# Fitting a helical minibinder to head decoration protein

This site on head decoration protein poses a mixed chemical problem. Much of it is loop, where small alanines sit among charged and aromatic side chains and exposed backbone. A binder has to cover the nonpolar patches without leaving buried polar groups short of partners.

Target sequence: MADYQIRRKSTSAAREIKASAHYSYITNGITLDGSKFAAGELVVEGQCLARNATTGKFEKVPADDAGGVLKAGYDTPVILDESVQFVLKDDGTNPDVTVGQVLVHGVVYAGMLKNATDGFKKALAGAIRFV

Starting minibinder, 85 residues: SIRMLLEKIDRLMRYVAPISAELYMNLDRVKNHVEDFVRSGDVENLYEAHMILKRQVRDWNKISPYIADELHAIKMMVIREANAQ

The two are predicted to dock like this:
């Protein structure tokens, strides 16, 4: 009991990706495509995400296309501002997960992000300042 | 320093007392956690303080830029102390 609580708090309690109190989350949240994450993965806040235009679901930002641009077929770059634990279904696979604390505007510490490619950052430069 | 953190919390509590009873009470909980950390060395208190402050910054970021900035400053001081352990 106490051990579980300590591990959970230890994982996320001292982490802060926002450099300013002035930010906005996406309206109505997003759906993470569970099939694009490792089974049972803990996705930490600061994970950069983009929407796969074909599925409408969000994945980790893929490698940029040539010229350092966000890969074609992806749109709506965003940053996760909460940690998300995938809990496996009975068949051992991740479910899709809806999350609401997803940054679309603000100031973030670039060194705390995951998959913040040049194309990702360029696509968000009008809305998010990377410091 | 912990002293500077507690002083900053006290100052903001005095400022918000006539404004929001809920924020005042949440800052008092933050203060109690920081004091408990000082007495016990138990870093979980700083993690709890951080969680409270994260929620308060979220709630106030569209209401009062001044209060939100002060809450964020306190939050970053708590995080710095927790990461120094």
């Amino acid at each position: 009991m106490a051990d579980y609580q300590i591990r959970r708090k230890s994982t996320s309690a001292a982490r802060e990706i926002k450099a300013s109190a002035h930010y906005s989350y996406i309206t109505n949240g997003i759906t993470l495509d569970g099939s694009k994450f490792a089974a049972g993965e803990l996705v930490v806040e600061g994970q950069c995400l983009a929407r796969n235009a074909t599925t409408g679901k969000f994945e980790k930002v893929p490698a940029d296309d040539a010229g350092g641009v966000l890969k074609a077929g992806y749109d709506t770059p965003v940053i996760l501002d909460e940690s998300v634990q995938f809990v496996l279904k009975d068949d051992g696979t991740n479910p899709d997960v809806t999350v609401g604390q997803v940054l679309v505007h603000g100031v973030v510490y670039a060194g705390m992000l995951k998959n913040a490619t040049d194309g990702f950052k360029k696509a968000l430069a009008g809305a998010i300042r990377f410091v | 320093s912990i002293r500077m953190l507690l002083e900053k919390i006290d100052r903001l509590m005095r400022y918000v007392a006539p404004i929001s009873a809920e924020l005042y009470m949440n800052l008092d909980r933050v203060k109690n956690h920081v004091e408990d950390f000082v007495r016990s060395g138990d870093v979980e208190n700083l993690y709890e303080a951080h969680m409270i402050l994260k929620r308060q910054v979220r709630d106030w970021n569209k209401i009062s830029p001044y209060i939100a900035d002060e809450l964020h400053a306190i939050k970053m001081m708590v995080i710095r102390e927790a990461n120094a352990q």

Every structure and binding outcome here is a computed prediction, not a measurement.

The binder meets the site with helices 3 and 4. Each mutant makes one swap in the working design, meaning the best design so far, and is compared with it. Target residues are always labelled as such, and all others belong to the binder.

## Helix 3 beside the target's tyrosines

The bottom line on R58H is improved predicted binding. Arg58 rests against target Tyr25, and histidine keeps that contact while adding a hydrogen bond to target Tyr23. A compact polar ring seems able to serve both tyrosines at once. His58 joins the working design.

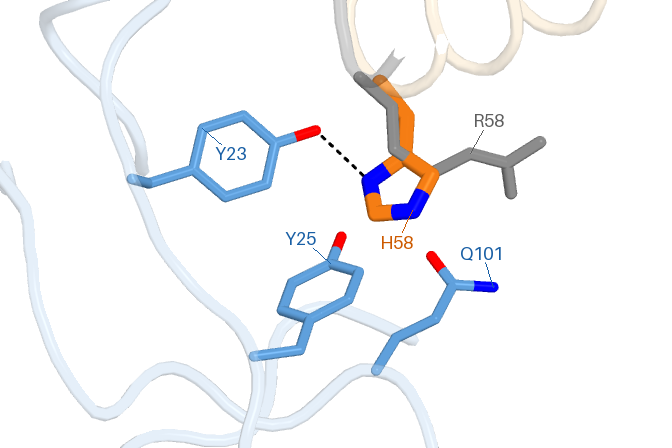
R58H beside target Tyr23, Tyr25 and Gln101, with the old side chain in gray, the new one in orange and target residues in blue. In every panel, a dashed line is a polar contact in that particular model; only those that persist from model to model count as bonds in the text.

Set against the working design, K62R is predicted to be equivalent. Lys62 only grazes target Tyr23 and Ser24, and arginine finds no lasting contact, so exchanging these positive side chains probably matters little. Lys62 stays.

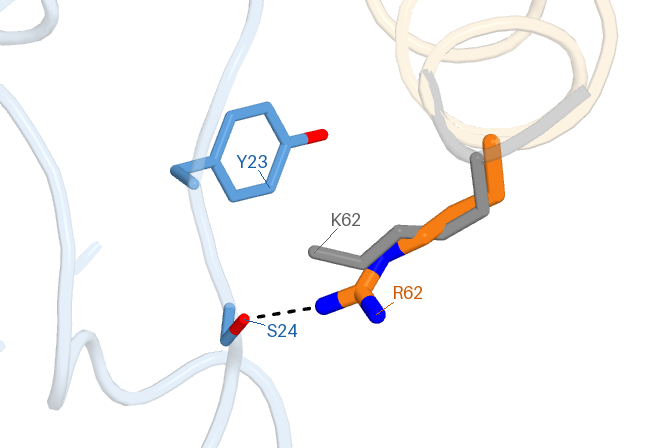
K62R near target Tyr23 and Ser24.

## Along helix 4 and the binder's tail

With I79V, the modelled interface is likely better than that of the working design. Valine lies against target Ala14 and Glu16 just as isoleucine does, while His50 on helix 3 gains a hydrogen bond to target Glu16. Removing one carbon may let the helices settle more comfortably onto the site. Val79 is carried forward.

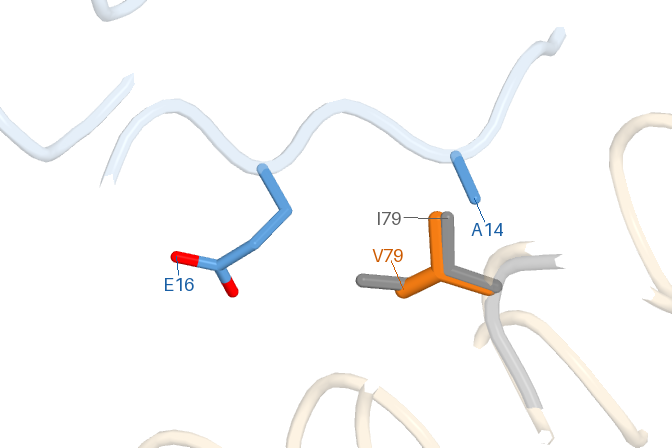
I79V with target Ala14 and Glu16, the old binder laid onto the new pose.

For M76A, the upshot is poorer predicted binding. Met76 reaches target Glu16 and Tyr109, whereas alanine holds neither. Target Glu16 also loses its hydrogen bond with His50 and its packing with Lys75. New contacts between His72 and target Lys18 apparently cannot make up the difference, and Met76 stays.

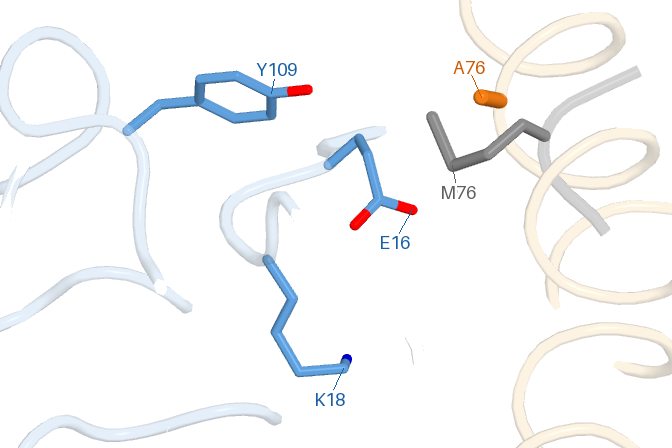
M76A with target Glu16, Lys18 and Tyr109.

Compared with the working design, D69V is computed to be far worse. Asp69 forms a hydrogen bond with target His22, which a valine side chain cannot do, and the mutant has no reliable placement on the target. That polar pairing may help locate the binder, so losing it could affect the whole interface. The swap is dropped.

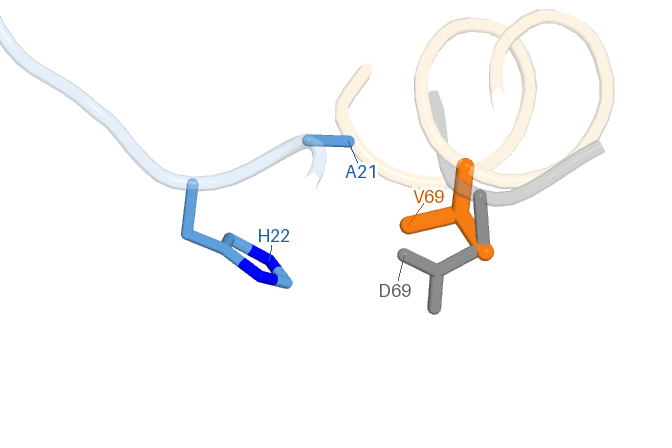
D69V near target Ala21 and His22.

The modelled interface of Q85D is likely on a par with the working design's. Neither glutamine nor aspartate keeps steady contact with the target from the binder's last position, which probably explains why the added charge has little effect. Gln85 remains.

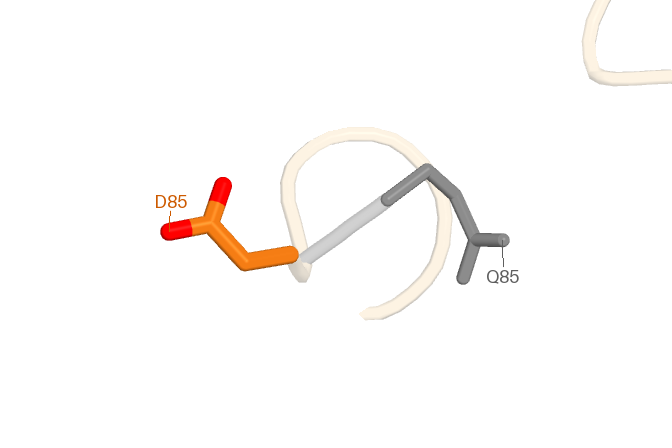
Q85D, the old binder laid onto the new pose, with no target residue close enough to be drawn.

The verdict on P65I is much poorer predicted binding. Pro65, in helix 4, merely brushes target His22, yet the isoleucine mutant cannot be placed with confidence. So light a contact does not explain so large a loss. Proline restricts the backbone and may help shape this part of the helix. It is retained.

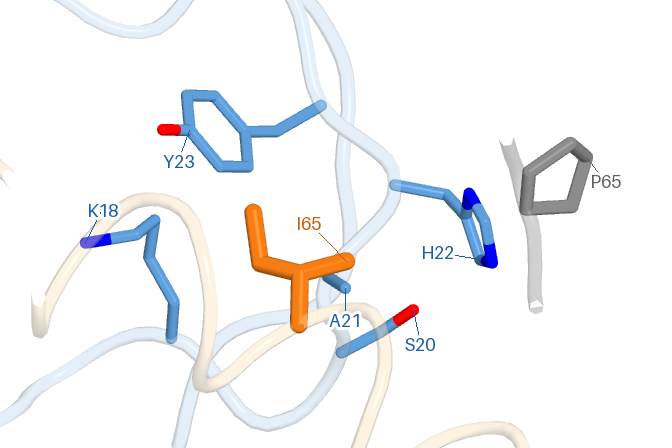
P65I laid onto the earlier design's pose, near target Ser20, Ala21, His22 and Tyr23.

## Helix 3 and the near end of helix 4

Y47H comes out about level with the working design in the prediction. Tyr47, on helix 3, hydrogen-bonds to the backbone of target Ser12 and covers target Ala13 and Ala14. Histidine preserves the bond and the contact with target Ala14, so the smaller ring appears to do most of the same job. Tyr47 stays.

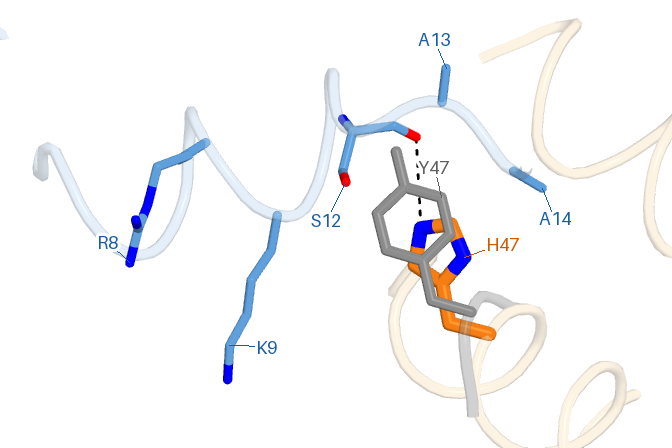
Y47H beside target Ser12, Ala13 and Ala14.

For P65D, the modelled interface is likely far worse than the working design's. Proline's faint contact with target His22 again gives way to a complex with no dependable arrangement. Since a nonpolar and a charged replacement both fare badly, the likelier cause is the loss of proline's own geometry. Pro65 is kept.

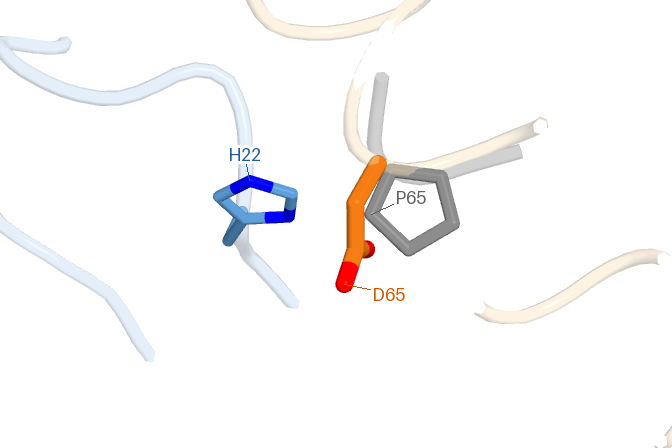
P65D near target His22.

V57A amounts to far poorer predicted binding. Val57, on helix 3, sits against target Ala21, and with alanine in its place no convincing bound position emerges. The target offers only a methyl group here, so the binder probably has to supply the bulk that closes the gap. Val57 stays.

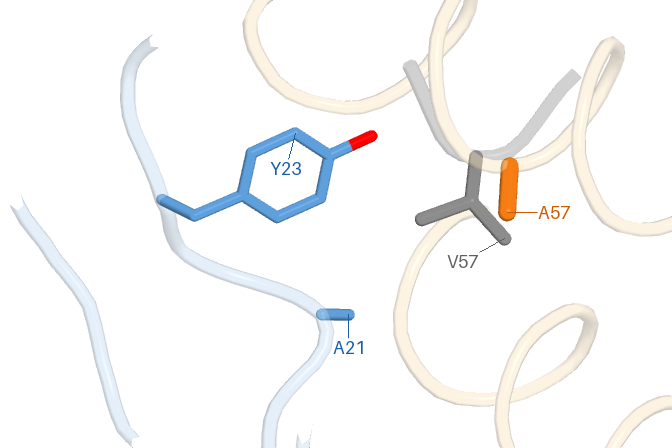
V57A with target Ala21 and Tyr23.

Relative to the working design, H50L is predicted to be better. This helix 3 position gives up its hydrogen bond to target Glu16 and leans on target Ala14 instead, while Lys54 gains a hydrogen bond to the backbone of target Arg15. Fitting beside the alanine may be worth more than the original polar contact. Leu50 enters the working design.

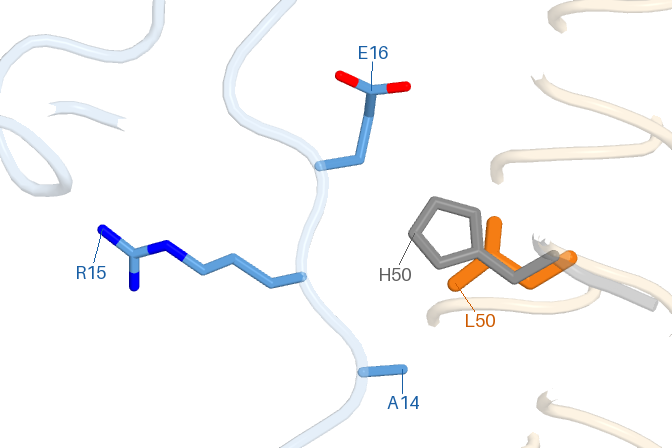
H50L with target Ala14, Arg15 and Glu16.

The computed interface of Y47E likely matches that of the working design. Tyr47 at this stage lies against target Ala14, while glutamate touches target Ser12 instead. With tyrosine, histidine and glutamate all comparable, this position seems tolerant. Tyr47 remains.

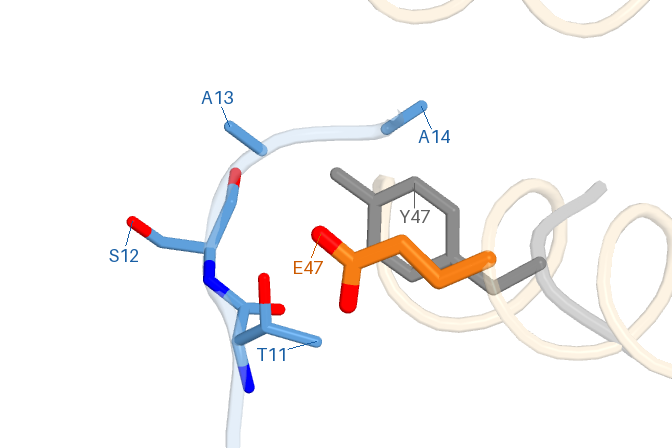
Y47E near target Thr11, Ser12, Ala13 and Ala14.

## The target-facing side of helix 4

The net result of N83R is poorer predicted binding. Both asparagine and arginine hydrogen-bond to the backbone of target Ala14, so the contacts do not explain the decline. A long, charged side chain may simply pay more to make the same bond. Asn83 stays.

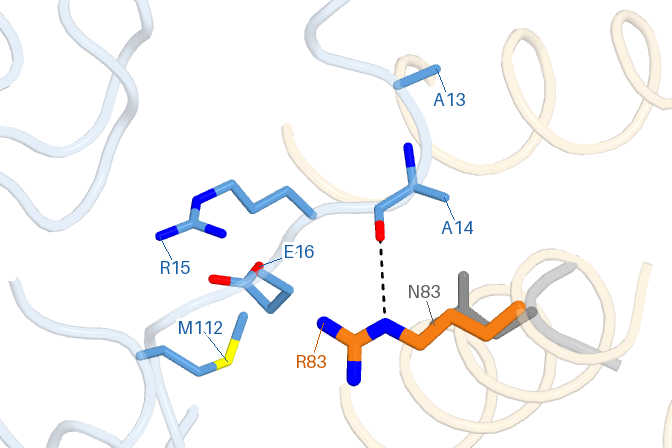
N83R near target Ala13, Ala14, Arg15, Glu16 and Met112.

Next to the working design, H72F is predicted to bind about equally well. His72 hydrogen-bonds to the backbone of target Ala19 and lies along target Ala19, Ser20 and Ala21. Phenylalanine loses the bond but extends the packing to target Glu16 and Lys18.

Elsewhere, Lys54 exchanges its links to target Arg15 and Glu45 for hydrogen bonds to target Asp81 and Gln101. Asn83 gains packing against target Ala14, and Lys75 loses packing against target Glu16. These gains and losses plausibly cancel, and His72 is kept.

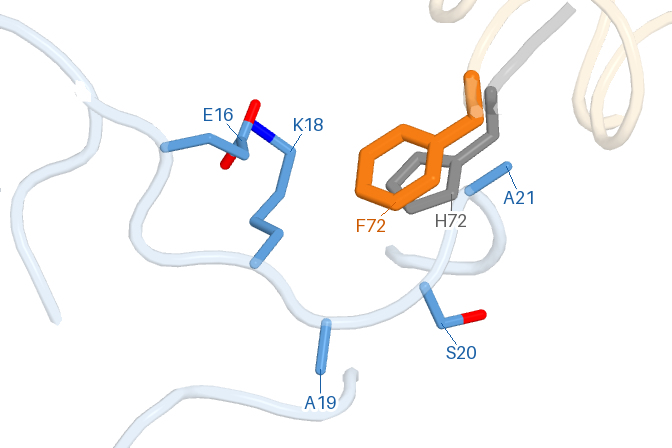
H72F along target Glu16, Lys18, Ala19, Ser20 and Ala21.

With D69G, the modelled interface is likely much worse than the working design's. The hydrogen bond to target His22 disappears, and glycine only skims target Ala21. Glycine may also loosen the helix, but what it shares with valine is the missing carboxylate, which points to that bond as the common cause. Asp69 stays.

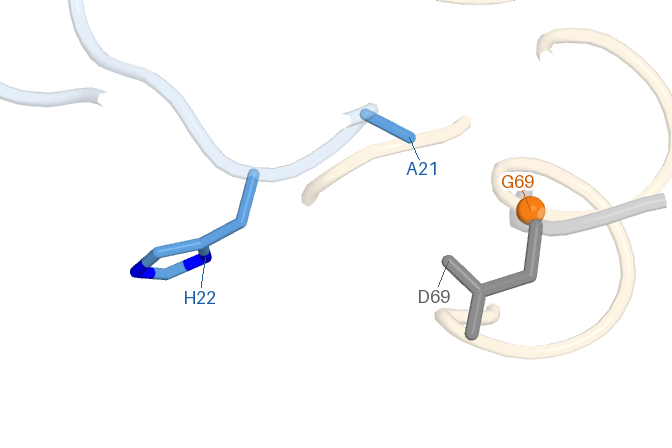
D69G near target Ala21 and His22.

The bottom line on M76R is far poorer predicted binding. Methionine's packing against target Glu16 and Tyr109 is replaced by a hydrogen bond to that tyrosine, and no salt bridge forms with the glutamate. Together with the alanine mutant, this suggests a need for both reach and nonpolar surface. Met76 is retained.

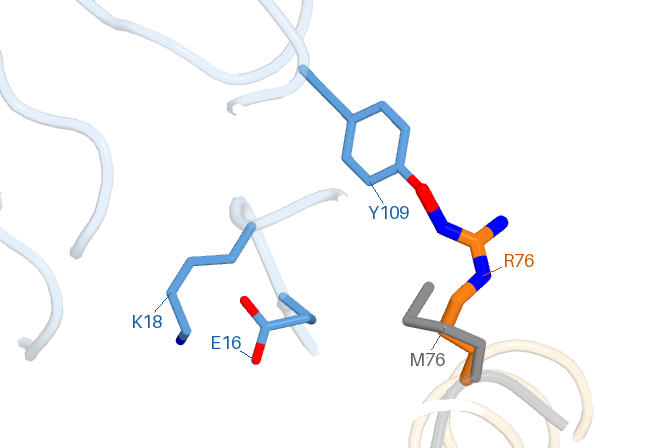
M76R with target Glu16, Lys18 and Tyr109.

## Helix 3 opposite the target's alanine pair

Against the working design, L50S is predicted to be better. Leucine's contact with target Ala14 gives way to a serine hydrogen bond with the backbone of target Ala13. Lys54 moves from the backbone of target Arg15 to hydrogen-bond with target Gln101 and the backbone of target Asp81. His72 releases target Ala19 and meets target Glu16.

Across histidine, leucine and serine, the position seems to favor a smaller side chain that engages the alanine pair, although the shifts nearby may contribute. Ser50 is carried forward.

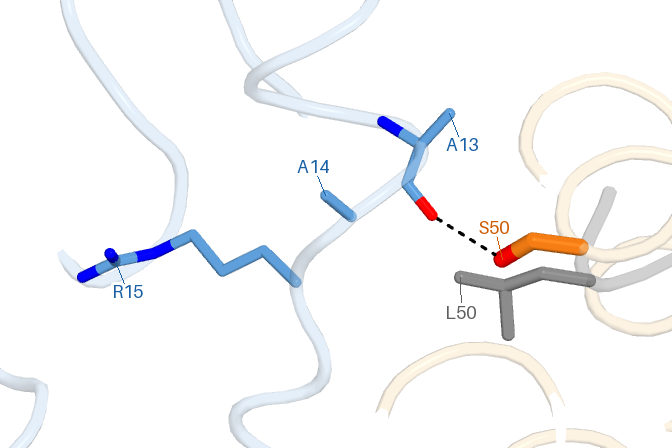
L50S with target Ala13, Ala14 and Arg15.

## The whole interface

The best design overall carries R58H, I79V and H50S, the last reached by way of leucine. It is predicted to bind far better than the starting minibinder, and its interface is modelled with confidence.

Final sequence: SIRMLLEKIDRLMRYVAPISAELYMNLDRVKNHVEDFVRSGDVENLYEASMILKRQVHDWNKISPYIADELHAIKMMVVREANAQ

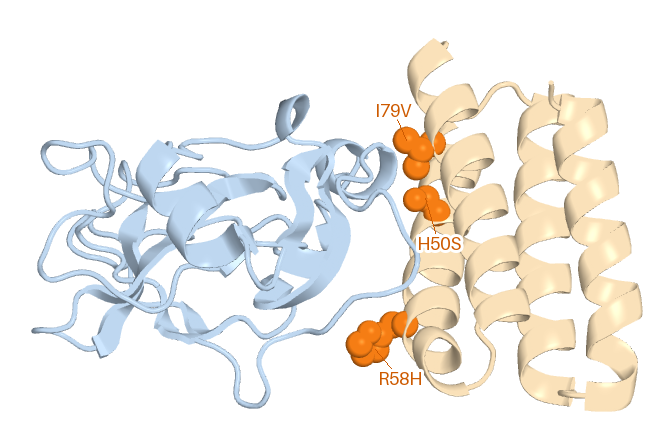
The final complex, with the target in pale blue, the binder in pale orange and side chains that differ from the start as orange spheres.

The predictions favor keeping four features: an aspartate at 69 to pair with target His22, valine's nonpolar bulk at 57 against target Ala21, a long nonpolar methionine at 76 across target Glu16 and Tyr109, and proline at 65, probably for its backbone shape.

Around these, they favor compact side chains: serine at 50 for the backbone of target Ala13, histidine at 58 for target Tyr23 and Tyr25, valine at 79 against target Ala14 and Arg15, and asparagine at 83 for the backbone of target Ala14. Lys54 and Lys75 add polar links, including a salt bridge from Lys75 to target Glu16, though neither is tested by a swap. Positions 47, 62 and 85 tolerate the alternatives tried, and 72 accepts either histidine or phenylalanine.

The predictions argue against trimming 57 or 76 to alanine, putting arginine at 76 or 83, removing the carboxylate at 69, or replacing Pro65 just because its contact with the target looks slight.